Researcher: The starting design is an antibody Fv against a DUF1508 domain-containing protein from Nitrospirota.

Target sequence: MTQSVTYKGYTIQPAPRHLVDTGQWELNVFISWITEDGEDSRHFVKTGRYATEEEATAQCIVYGRQIVDGQVPGSSVG

Starting design: VH: EVQLVESGGGLIQPGGSLRLSCVVSGFTRKNYHMSWIRQAPGKGLEWVSVISSGDIKEYADSVKGRFTISRDSSQNTLYLQMNSLRAEDTAVYYCARDEHDFDAWGQGTLVTVSS VL: DIQMTQSPSPLSASVGDRVTITCQASQDIFIFVNWYQQKPGKAPKLLIHDTNKLQAGVPSRFSGSGSGTDFTFTISSLQPEDIATYYCQQDLNDPLTFGGGTKVEIK

Modelled complex:
Amino acid sequence: MTQSVTYKGYTIQPAPRHLVDTGQWELNVFISWITEDGEDSRHFVKTGRYATEEEATAQCIVYGRQIVDGQVPGSSVG
Amino acid sequence: EVQLVESGGGLIQPGGSLRLSCVVSGFTRKNYHMSWIRQAPGKGLEWVSVISSGDIKEYADSVKGRFTISRDSSQNTLYLQMNSLRAEDTAVYYCARDEHDFDAWGQGTLVTVSS
Amino acid sequence: DIQMTQSPSPLSASVGDRVTITCQASQDIFIFVNWYQQKPGKAPKLLIHDTNKLQAGVPSRFSGSGSGTDFTFTISSLQPEDIATYYCQQDLNDPLTFGGGTKVEIK
């Protein structure tokens, strides 16, 4: 389930990606927010290895929150 | 040491207004989220409002349109402007640092809304 | 909004007893539950975040488990200083919501 979540006025969309070669999951996250000019969105990928889609989905949410919180160097939503 | 100190609570009539303040100190970074959480006497915890480090504001449905959260980052002070107060707004109001969880809380300030 | 249903409330136990508090979410919240202790007249104190991760300085008799919709908070051997009300809280999705609380008393 790739359900989006709302965090501090941002929408975090987990989109974990299945790696066919290993059978593992990698983090793929979209973060969007509303501005006066409409909706802005940014895409983030983090290399990682997770055994299940459910685990990867939870970790996408953790990663997206860290980005919104300004805790990921070089990755921000402004 | 992180410290949060609420003030501005008191007794007010229904329909009145109060402004709560929360002075924060001991944070090692400037970008942080802050929430107000309230607890009616003898009752559980209810989240009220959050202001993000980017000044995005969210409100519980029960207070939306009546309460306004704001921040003065130069003075490390969080505010909650409460208008059109109702009896059901009677509670201890806590400010809390919002790190996905609430890892630092003030001691609370009591707001009583009564005729 | 995500509803958090907490039980039992209240709870009476003896010193040394194992105490178990449960919390059920109205939807899948994965691992995103936190647990707080609130002593009378005091602000809540965070004990456990992300289901089972103890905050620094929290005694090891406190633990958490679960995933999805069903979560458990356990005190392995109740101590007199553990008299308090305990709350679960989901942090998956705004607005953040709390369980109704479980008051733990020593009988």

How does it sit?

Modeller: Every structure and outcome here is predicted, with no binding measurements behind it. H: and L: mark the binder's heavy and light chains, each numbered sequentially, and residues without a prefix are the target's. The heavy chain gathers around Lys8, in a target loop. CDR-L1 lies against the helix running from Glu54 to Arg65, while CDR-L3 meets the strand at Val5 and Thr6 and also reaches Arg65.

Researcher: L:Leu92 in CDR-L3 packs against Val5 and Ile61. I claim L:Leu92→Pro gives a better predicted binder. Agree or disagree?

Modeller: Disagree; it is predicted to bind far worse, and no reliable placement emerges. Proline probably restricts the loop's backbone while removing a hydrophobic bridge between the target's strand and helix.

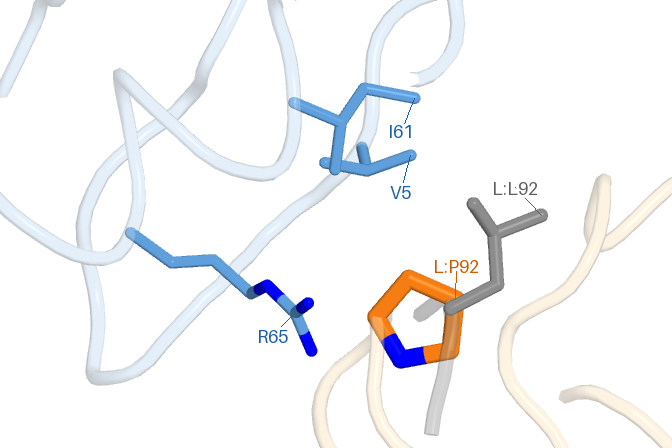
L:Leu92→Pro beside Val5, Ile61 and Arg65, with the old side chain gray, the new one orange and target residues blue. Only one of the repeated predictions is pictured each time, with dashes for its possible hydrogen bonds; a bond that most other predictions lack is treated as absent in the text.

Researcher: H:Asp98 forms a salt bridge with Lys8, and L:Phe32 rests on Ala58, Ile61, Val62 and Arg65. Does H:Asp98→Glu + L:Phe32→Leu leave predicted affinity intact?

Modeller: No, it drops sharply, and the docking is uncertain. Glutamate may be too long for the salt bridge, or leucine may cover too little of the helix. The pair doesn't separate these possibilities.

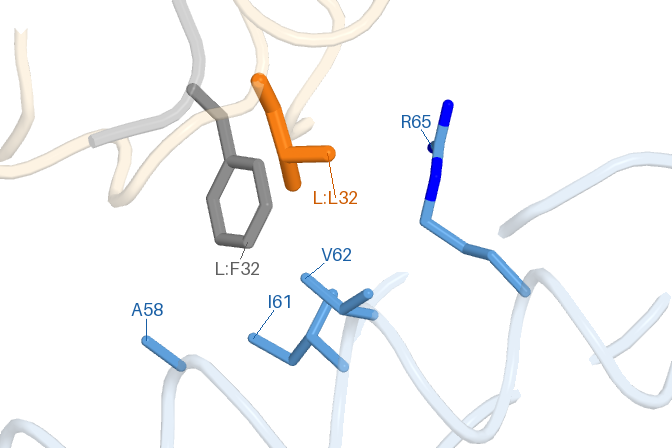
L:Phe32→Leu with target Ala58, Ile61, Val62 and Arg65.

Researcher: L:Asp91 holds Arg65 through a salt bridge and a backbone hydrogen bond. Is the predicted effect of L:Asp91→Ile enhancing, neutral or detrimental?

Modeller: Detrimental, with no dependable picture of the complex. Isoleucine cannot balance the arginine's positive charge, which is the likely cost.

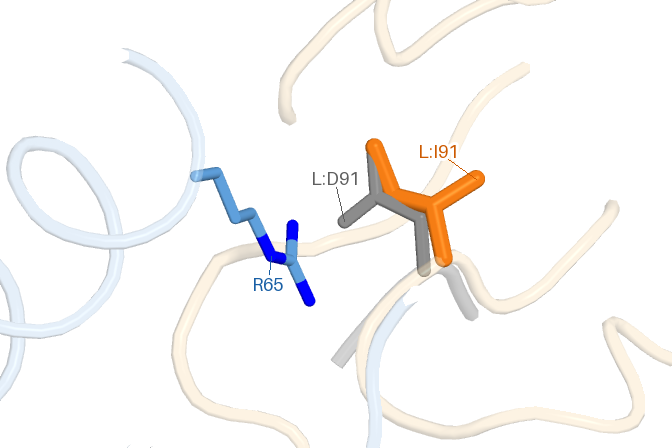
L:Asp91→Ile near target Arg65.

Researcher: H:Ile56 in CDR-H2 lies against Lys8, Gly9 and Tyr10. Does H:Ile56→Val strengthen the modelled hold on the target?

Modeller: No, predicted binding gets weaker and the pose becomes uncertain. Valine is one carbon shorter, so it may not reach this turn as well.

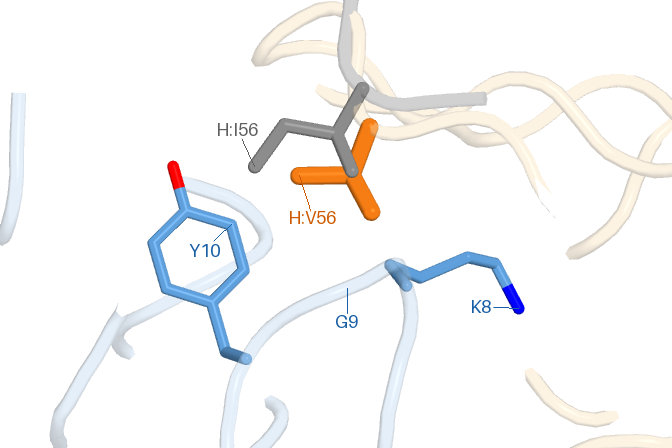
H:Ile56→Val, laid onto the earlier design's pose, with target Lys8, Gly9 and Tyr10.

Researcher: H:Glu58 touches Gly9. L:Asn93 contacts Val5 and hydrogen-bonds to the Thr6 backbone. Suppose I say H:Glu58→Tyr + L:Asn93→Phe beats the best design so far?

Modeller: I disagree; predicted binding is much worse, without a trustworthy pose. Phenylalanine lacks the amide that can pair with an exposed strand edge, and either ring could crowd the site. Neither mutation can be singled out.

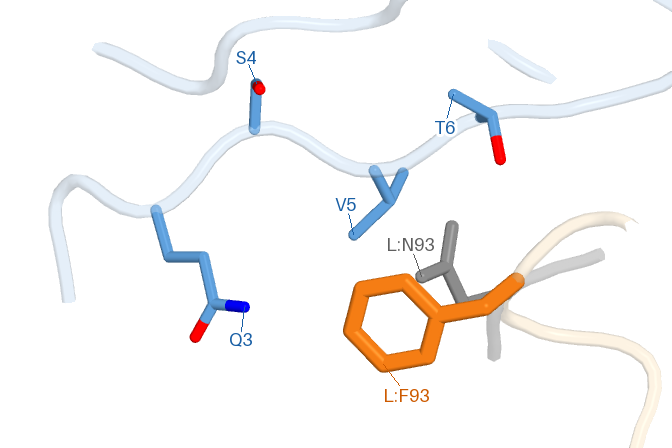
L:Asn93→Phe alongside target Gln3, Ser4, Val5 and Thr6.

Researcher: H:Gly54 in CDR-H2 has no steady contact with the target. Does predicted affinity stay intact with H:Gly54→Arg?

Modeller: It actually increases, making this the best design so far. The arginine grazes Tyr10, Val68, Val77 and Gly78, and H:Ser52 now packs against Lys8. Meanwhile H:Glu58 leaves Gly9, and L:Asp94 loses its packing and backbone pairing with Thr6. The long side chain may extend the interface toward the target's C-terminus, though such light contacts explain the gain only partly.

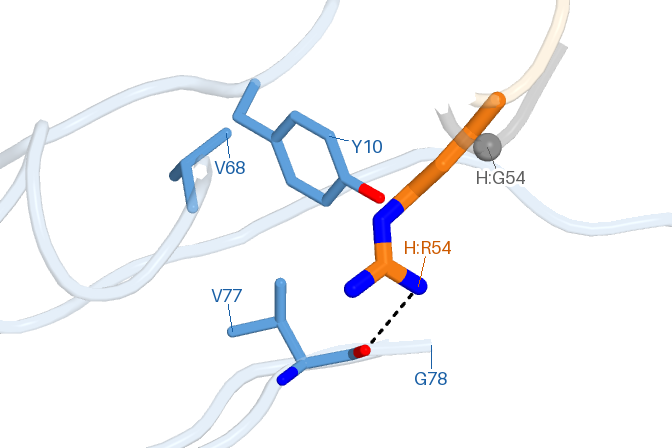
H:Gly54→Arg with target Tyr10, Val68, Val77 and Gly78.

Researcher: With that arginine carried forward, take H:Asp98, the salt-bridge partner of Lys8. How would you classify H:Asp98→Lys?

Modeller: Strongly detrimental in the prediction, and the binder finds no convincing position. In this design, replacing an attraction with two neighbouring positive charges is the probable cause.

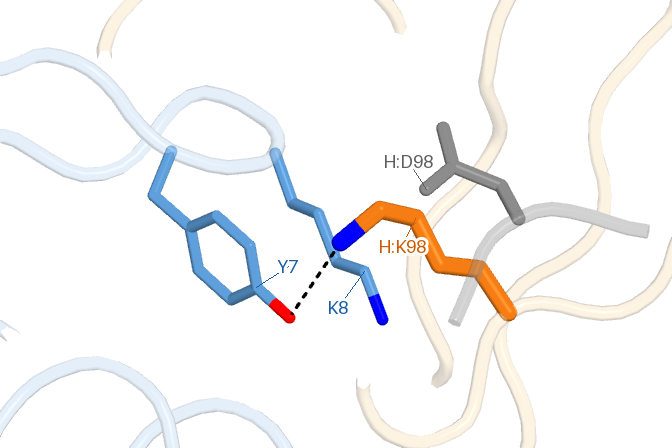
H:Asp98→Lys near target Tyr7 and Lys8.

Researcher: H:Arg54 brushes Tyr10, Val68, Val77 and Gly78. Does H:Arg54→Leu tighten the predicted grip?

Modeller: No, computed binding weakens greatly and the placement is unreliable. Despite the nearby valines, this edge may suit a flexible side chain with a polar tip, and tolerate glycine more easily than a branched hydrophobic group.

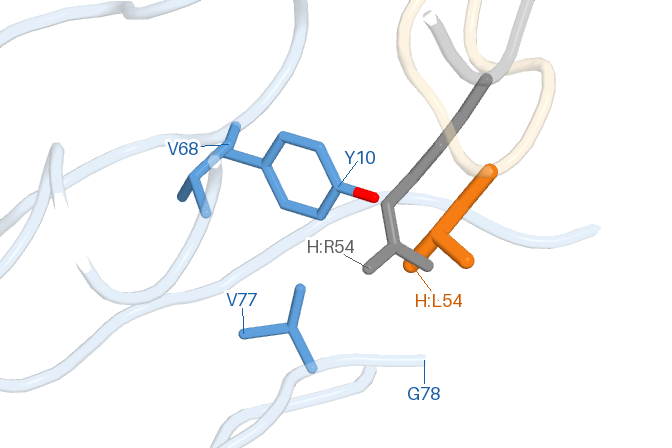
H:Arg54→Leu with target Tyr10, Val68, Val77 and Gly78.

Researcher: H:His100 in CDR-H3 packs against Tyr7 and Arg65. My claim is that H:His100→Lys improves on the best design so far. Do you agree?

Modeller: No, it is predicted to bind worse. Lysine only skims Tyr7, Lys8, Arg65 and Asp69. H:Glu58 returns to Gly9, L:Asp94 pairs with Thr6 again, and H:Asp98 gains a backbone hydrogen bond to Lys8. However, H:Ser52 leaves Lys8 and L:Leu92 loses a backbone hydrogen bond to Arg65. Giving up the ring's packing probably carries a cost.

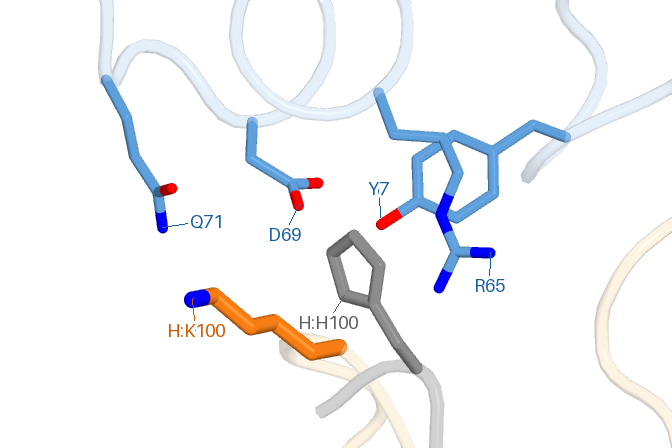
H:His100→Lys among target Tyr7, Arg65, Asp69 and Gln71.

Researcher: L:Asp28 sits close to the like-charged Glu54, and L:Phe32 covers the helix from Ala58 to Arg65. Does L:Asp28→Glu + L:Phe32→Leu preserve predicted affinity?

Modeller: No, it falls steeply, and the complex is poorly defined. Glutamate keeps the likely repulsion, while leucine removes a broad aromatic face. Both designs containing L:Phe32→Leu fare badly, which casts suspicion on it, but it never appears alone.

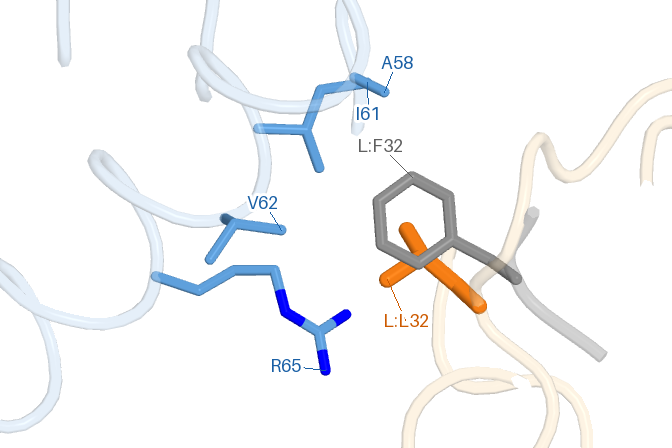
L:Phe32→Leu against target Ala58, Ile61, Val62 and Arg65.

Researcher: H:His100 still rests on Tyr7 and Arg65, and L:Asp28 still faces Glu54. Is H:His100→Lys + L:Asp28→Lys enhancing, neutral or detrimental?

Modeller: Enhancing, by prediction, so both mutations enter the best design so far. H:Lys100 makes slight contact with Arg65, as L:Lys28 does with Glu54. Since H:His100→Lys alone is detrimental on the same background, the gain points to L:Asp28→Lys. It probably relieves repulsion from Glu54, even without a firm salt bridge.

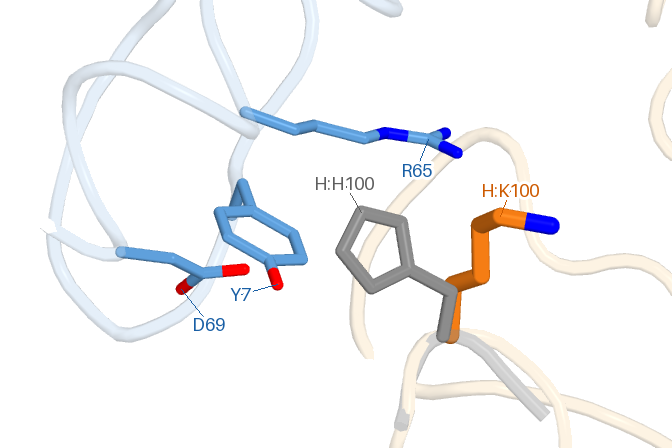
H:His100→Lys with target Tyr7, Arg65 and Asp69.

Researcher: H:Lys30 in CDR-H1 makes no lasting target contact, while H:Asp98 pairs with Lys8. Does H:Lys30→Pro + H:Asp98→Lys strengthen predicted binding?

Modeller: No, it becomes much weaker. The proline stays clear of the target, and H:Lys98 just brushes Tyr7 and Lys8. H:Glu99 gains a backbone hydrogen bond to Lys8, but H:Ile56 loses its packing there. The missing salt bridge may again be responsible here, although proline could also distort its loop.

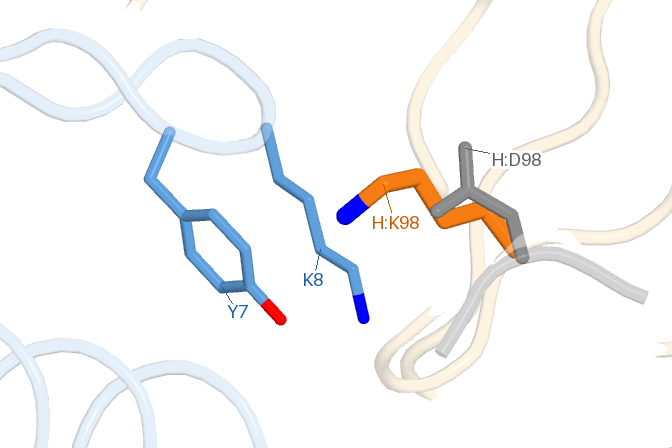
H:Asp98→Lys beside target Tyr7 and Lys8.

Researcher: L:Leu96 in CDR-L3 has no consistent contact with the target. I claim L:Leu96→Val makes a better binder. Agree or disagree?

Modeller: Agree, it is predicted to bind better and becomes the best design so far. Valine doesn't engage the target either, but nearby L:Asp94 gains a backbone hydrogen bond to Thr6. The smaller side chain may let the loop settle against the strand.

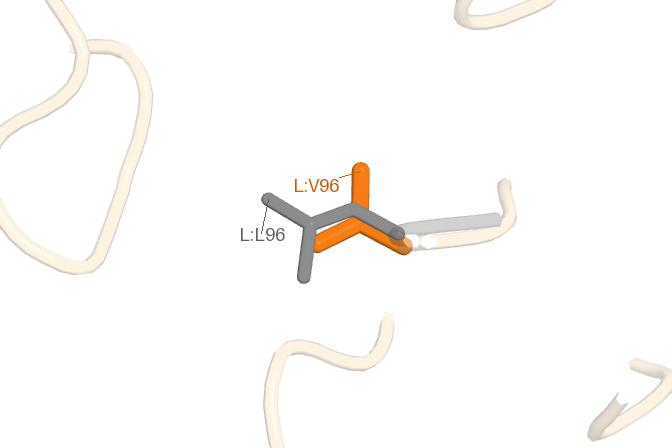
L:Leu96→Val, with no target residue close enough to be drawn.

Researcher: Consider H:Tyr32→Gln + H:Asp98→Lys + L:Thr51→Ala + L:Pro95→Ile. Of the old residues, only H:Asp98 steadily touches the target, through packing and its salt bridge at Lys8. Is predicted affinity intact?

Modeller: It actually rises, and all four mutations join the best design so far. H:Lys98 lightly touches Tyr7 and Lys8, and the other three stay off the target. H:Arg54 gives up a hydrogen bond to Tyr10, but now packs against Trp33 and hydrogen-bonds to the backbones of Ile34 and Gly78. H:His33 loses its hydrogen bond to Asp69, and H:Val50 leaves Lys8.

The heavy chain seems to resettle, with better anchoring by the arginine perhaps offsetting the lost salt bridge. No single mutation earns the credit, and the effect of H:Asp98→Lys appears to depend on its surroundings.

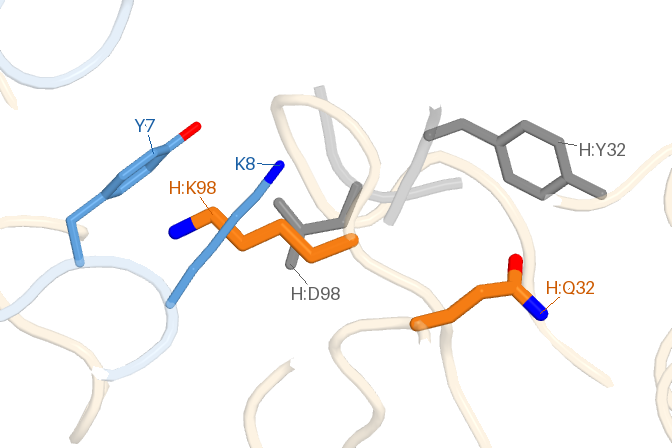
H:Asp98→Lys and H:Tyr32→Gln, with target Tyr7 and Lys8.

Researcher: L:Asp50 in CDR-L2 only just reaches Arg65. How do you classify L:Asp50→Ser?

Modeller: Neutral; predicted affinity is about the same, and the mutation isn't kept. Serine makes no steady contact, while L:Asp91 regains a salt bridge with Arg65. One aspartate may be standing in for the other.

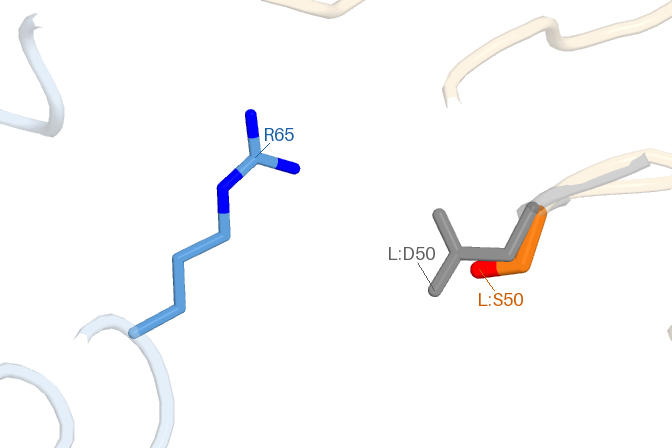
L:Asp50→Ser near target Arg65.

Researcher: L:Asp94 pairs backbone to backbone with Thr6, packs against Thr6 and Tyr7, and hydrogen-bonds to the backbones of Lys8 and Gly9. Does L:Asp94→Glu strengthen the hold?

Modeller: No, predicted binding is far weaker. Glutamate keeps a backbone hydrogen bond to Thr6, and packs against Tyr7 and Lys8 while bonding to their backbones. The backbone-to-backbone pairing and the bond to Gly9 disappear. L:Lys28 gains a salt bridge with Glu54 and L:Asn93 a hydrogen bond to Thr6, but these don't compensate. The extra carbon probably spoils a close fit to the turn.

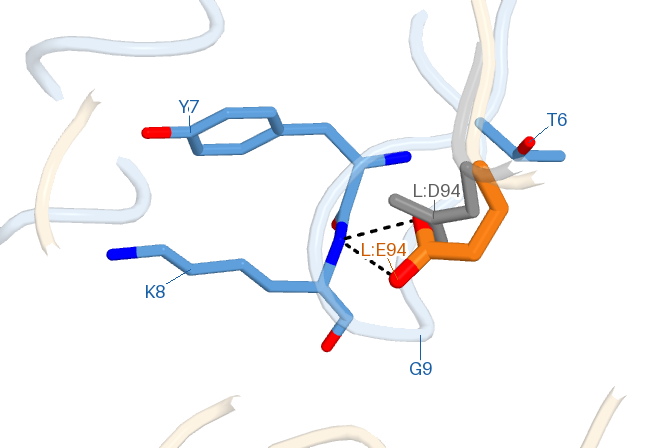
L:Asp94→Glu with target Thr6, Tyr7, Lys8 and Gly9.

Researcher: Which design is best overall?

Modeller: The one carrying H:Tyr32→Gln + H:Gly54→Arg + H:Asp98→Lys + H:His100→Lys + L:Asp28→Lys + L:Thr51→Ala + L:Pro95→Ile + L:Leu96→Val. It is predicted to bind far better than the start, with a confidently modelled interface.

Final design: VH: EVQLVESGGGLIQPGGSLRLSCVVSGFTRKNQHMSWIRQAPGKGLEWVSVISSRDIKEYADSVKGRFTISRDSSQNTLYLQMNSLRAEDTAVYYCARKEKDFDAWGQGTLVTVSS VL: DIQMTQSPSPLSASVGDRVTITCQASQKIFIFVNWYQQKPGKAPKLLIHDANKLQAGVPSRFSGSGSGTDFTFTISSLQPEDIATYYCQQDLNDIVTFGGGTKVEIK

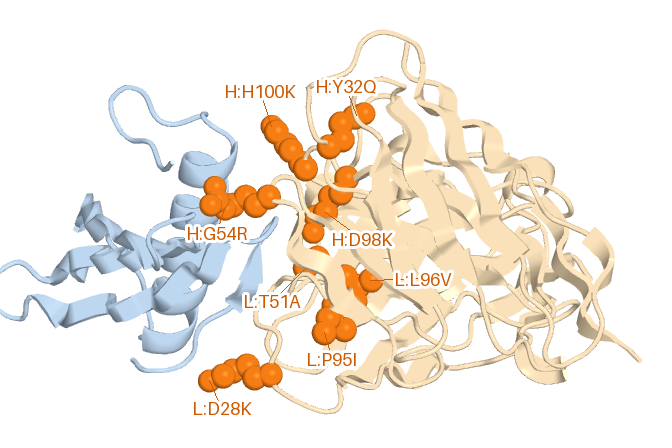
The whole final complex, with the target pale blue, the binder pale orange and side chains that differ from the start as orange spheres.

Researcher: What does this target want from a binder?

Modeller: The predictions favor a close fit to the backbone from Thr6 to Gly9, supplied by the short L:Asp94 with L:Asn93 beside it and the small L:Val96 nearby. The helix is covered by aromatic L:Phe30 and L:Phe32, while hydrophobic L:Leu92 rests on Val5. Arg65 suits an acidic L:Asp91 and backbone hydrogen bonds, and Glu54 appears to prefer lysine to an acid at L:28.

On the heavy chain, they favor a long, polar-tipped H:Arg54 reaching Tyr10, Trp33, Ile34 and Gly78. H:His33, H:Ser52, H:Ser53 and H:Glu99 surround Lys8.

They argue against proline at L:92, isoleucine at L:91, glutamate at L:94, leucine at H:54 and, at least in the starting design, valine at H:56. Shrinking L:Phe32 also looks risky. Lysine at H:98 or H:100 is favored only together with other mutations, so neither should be copied alone.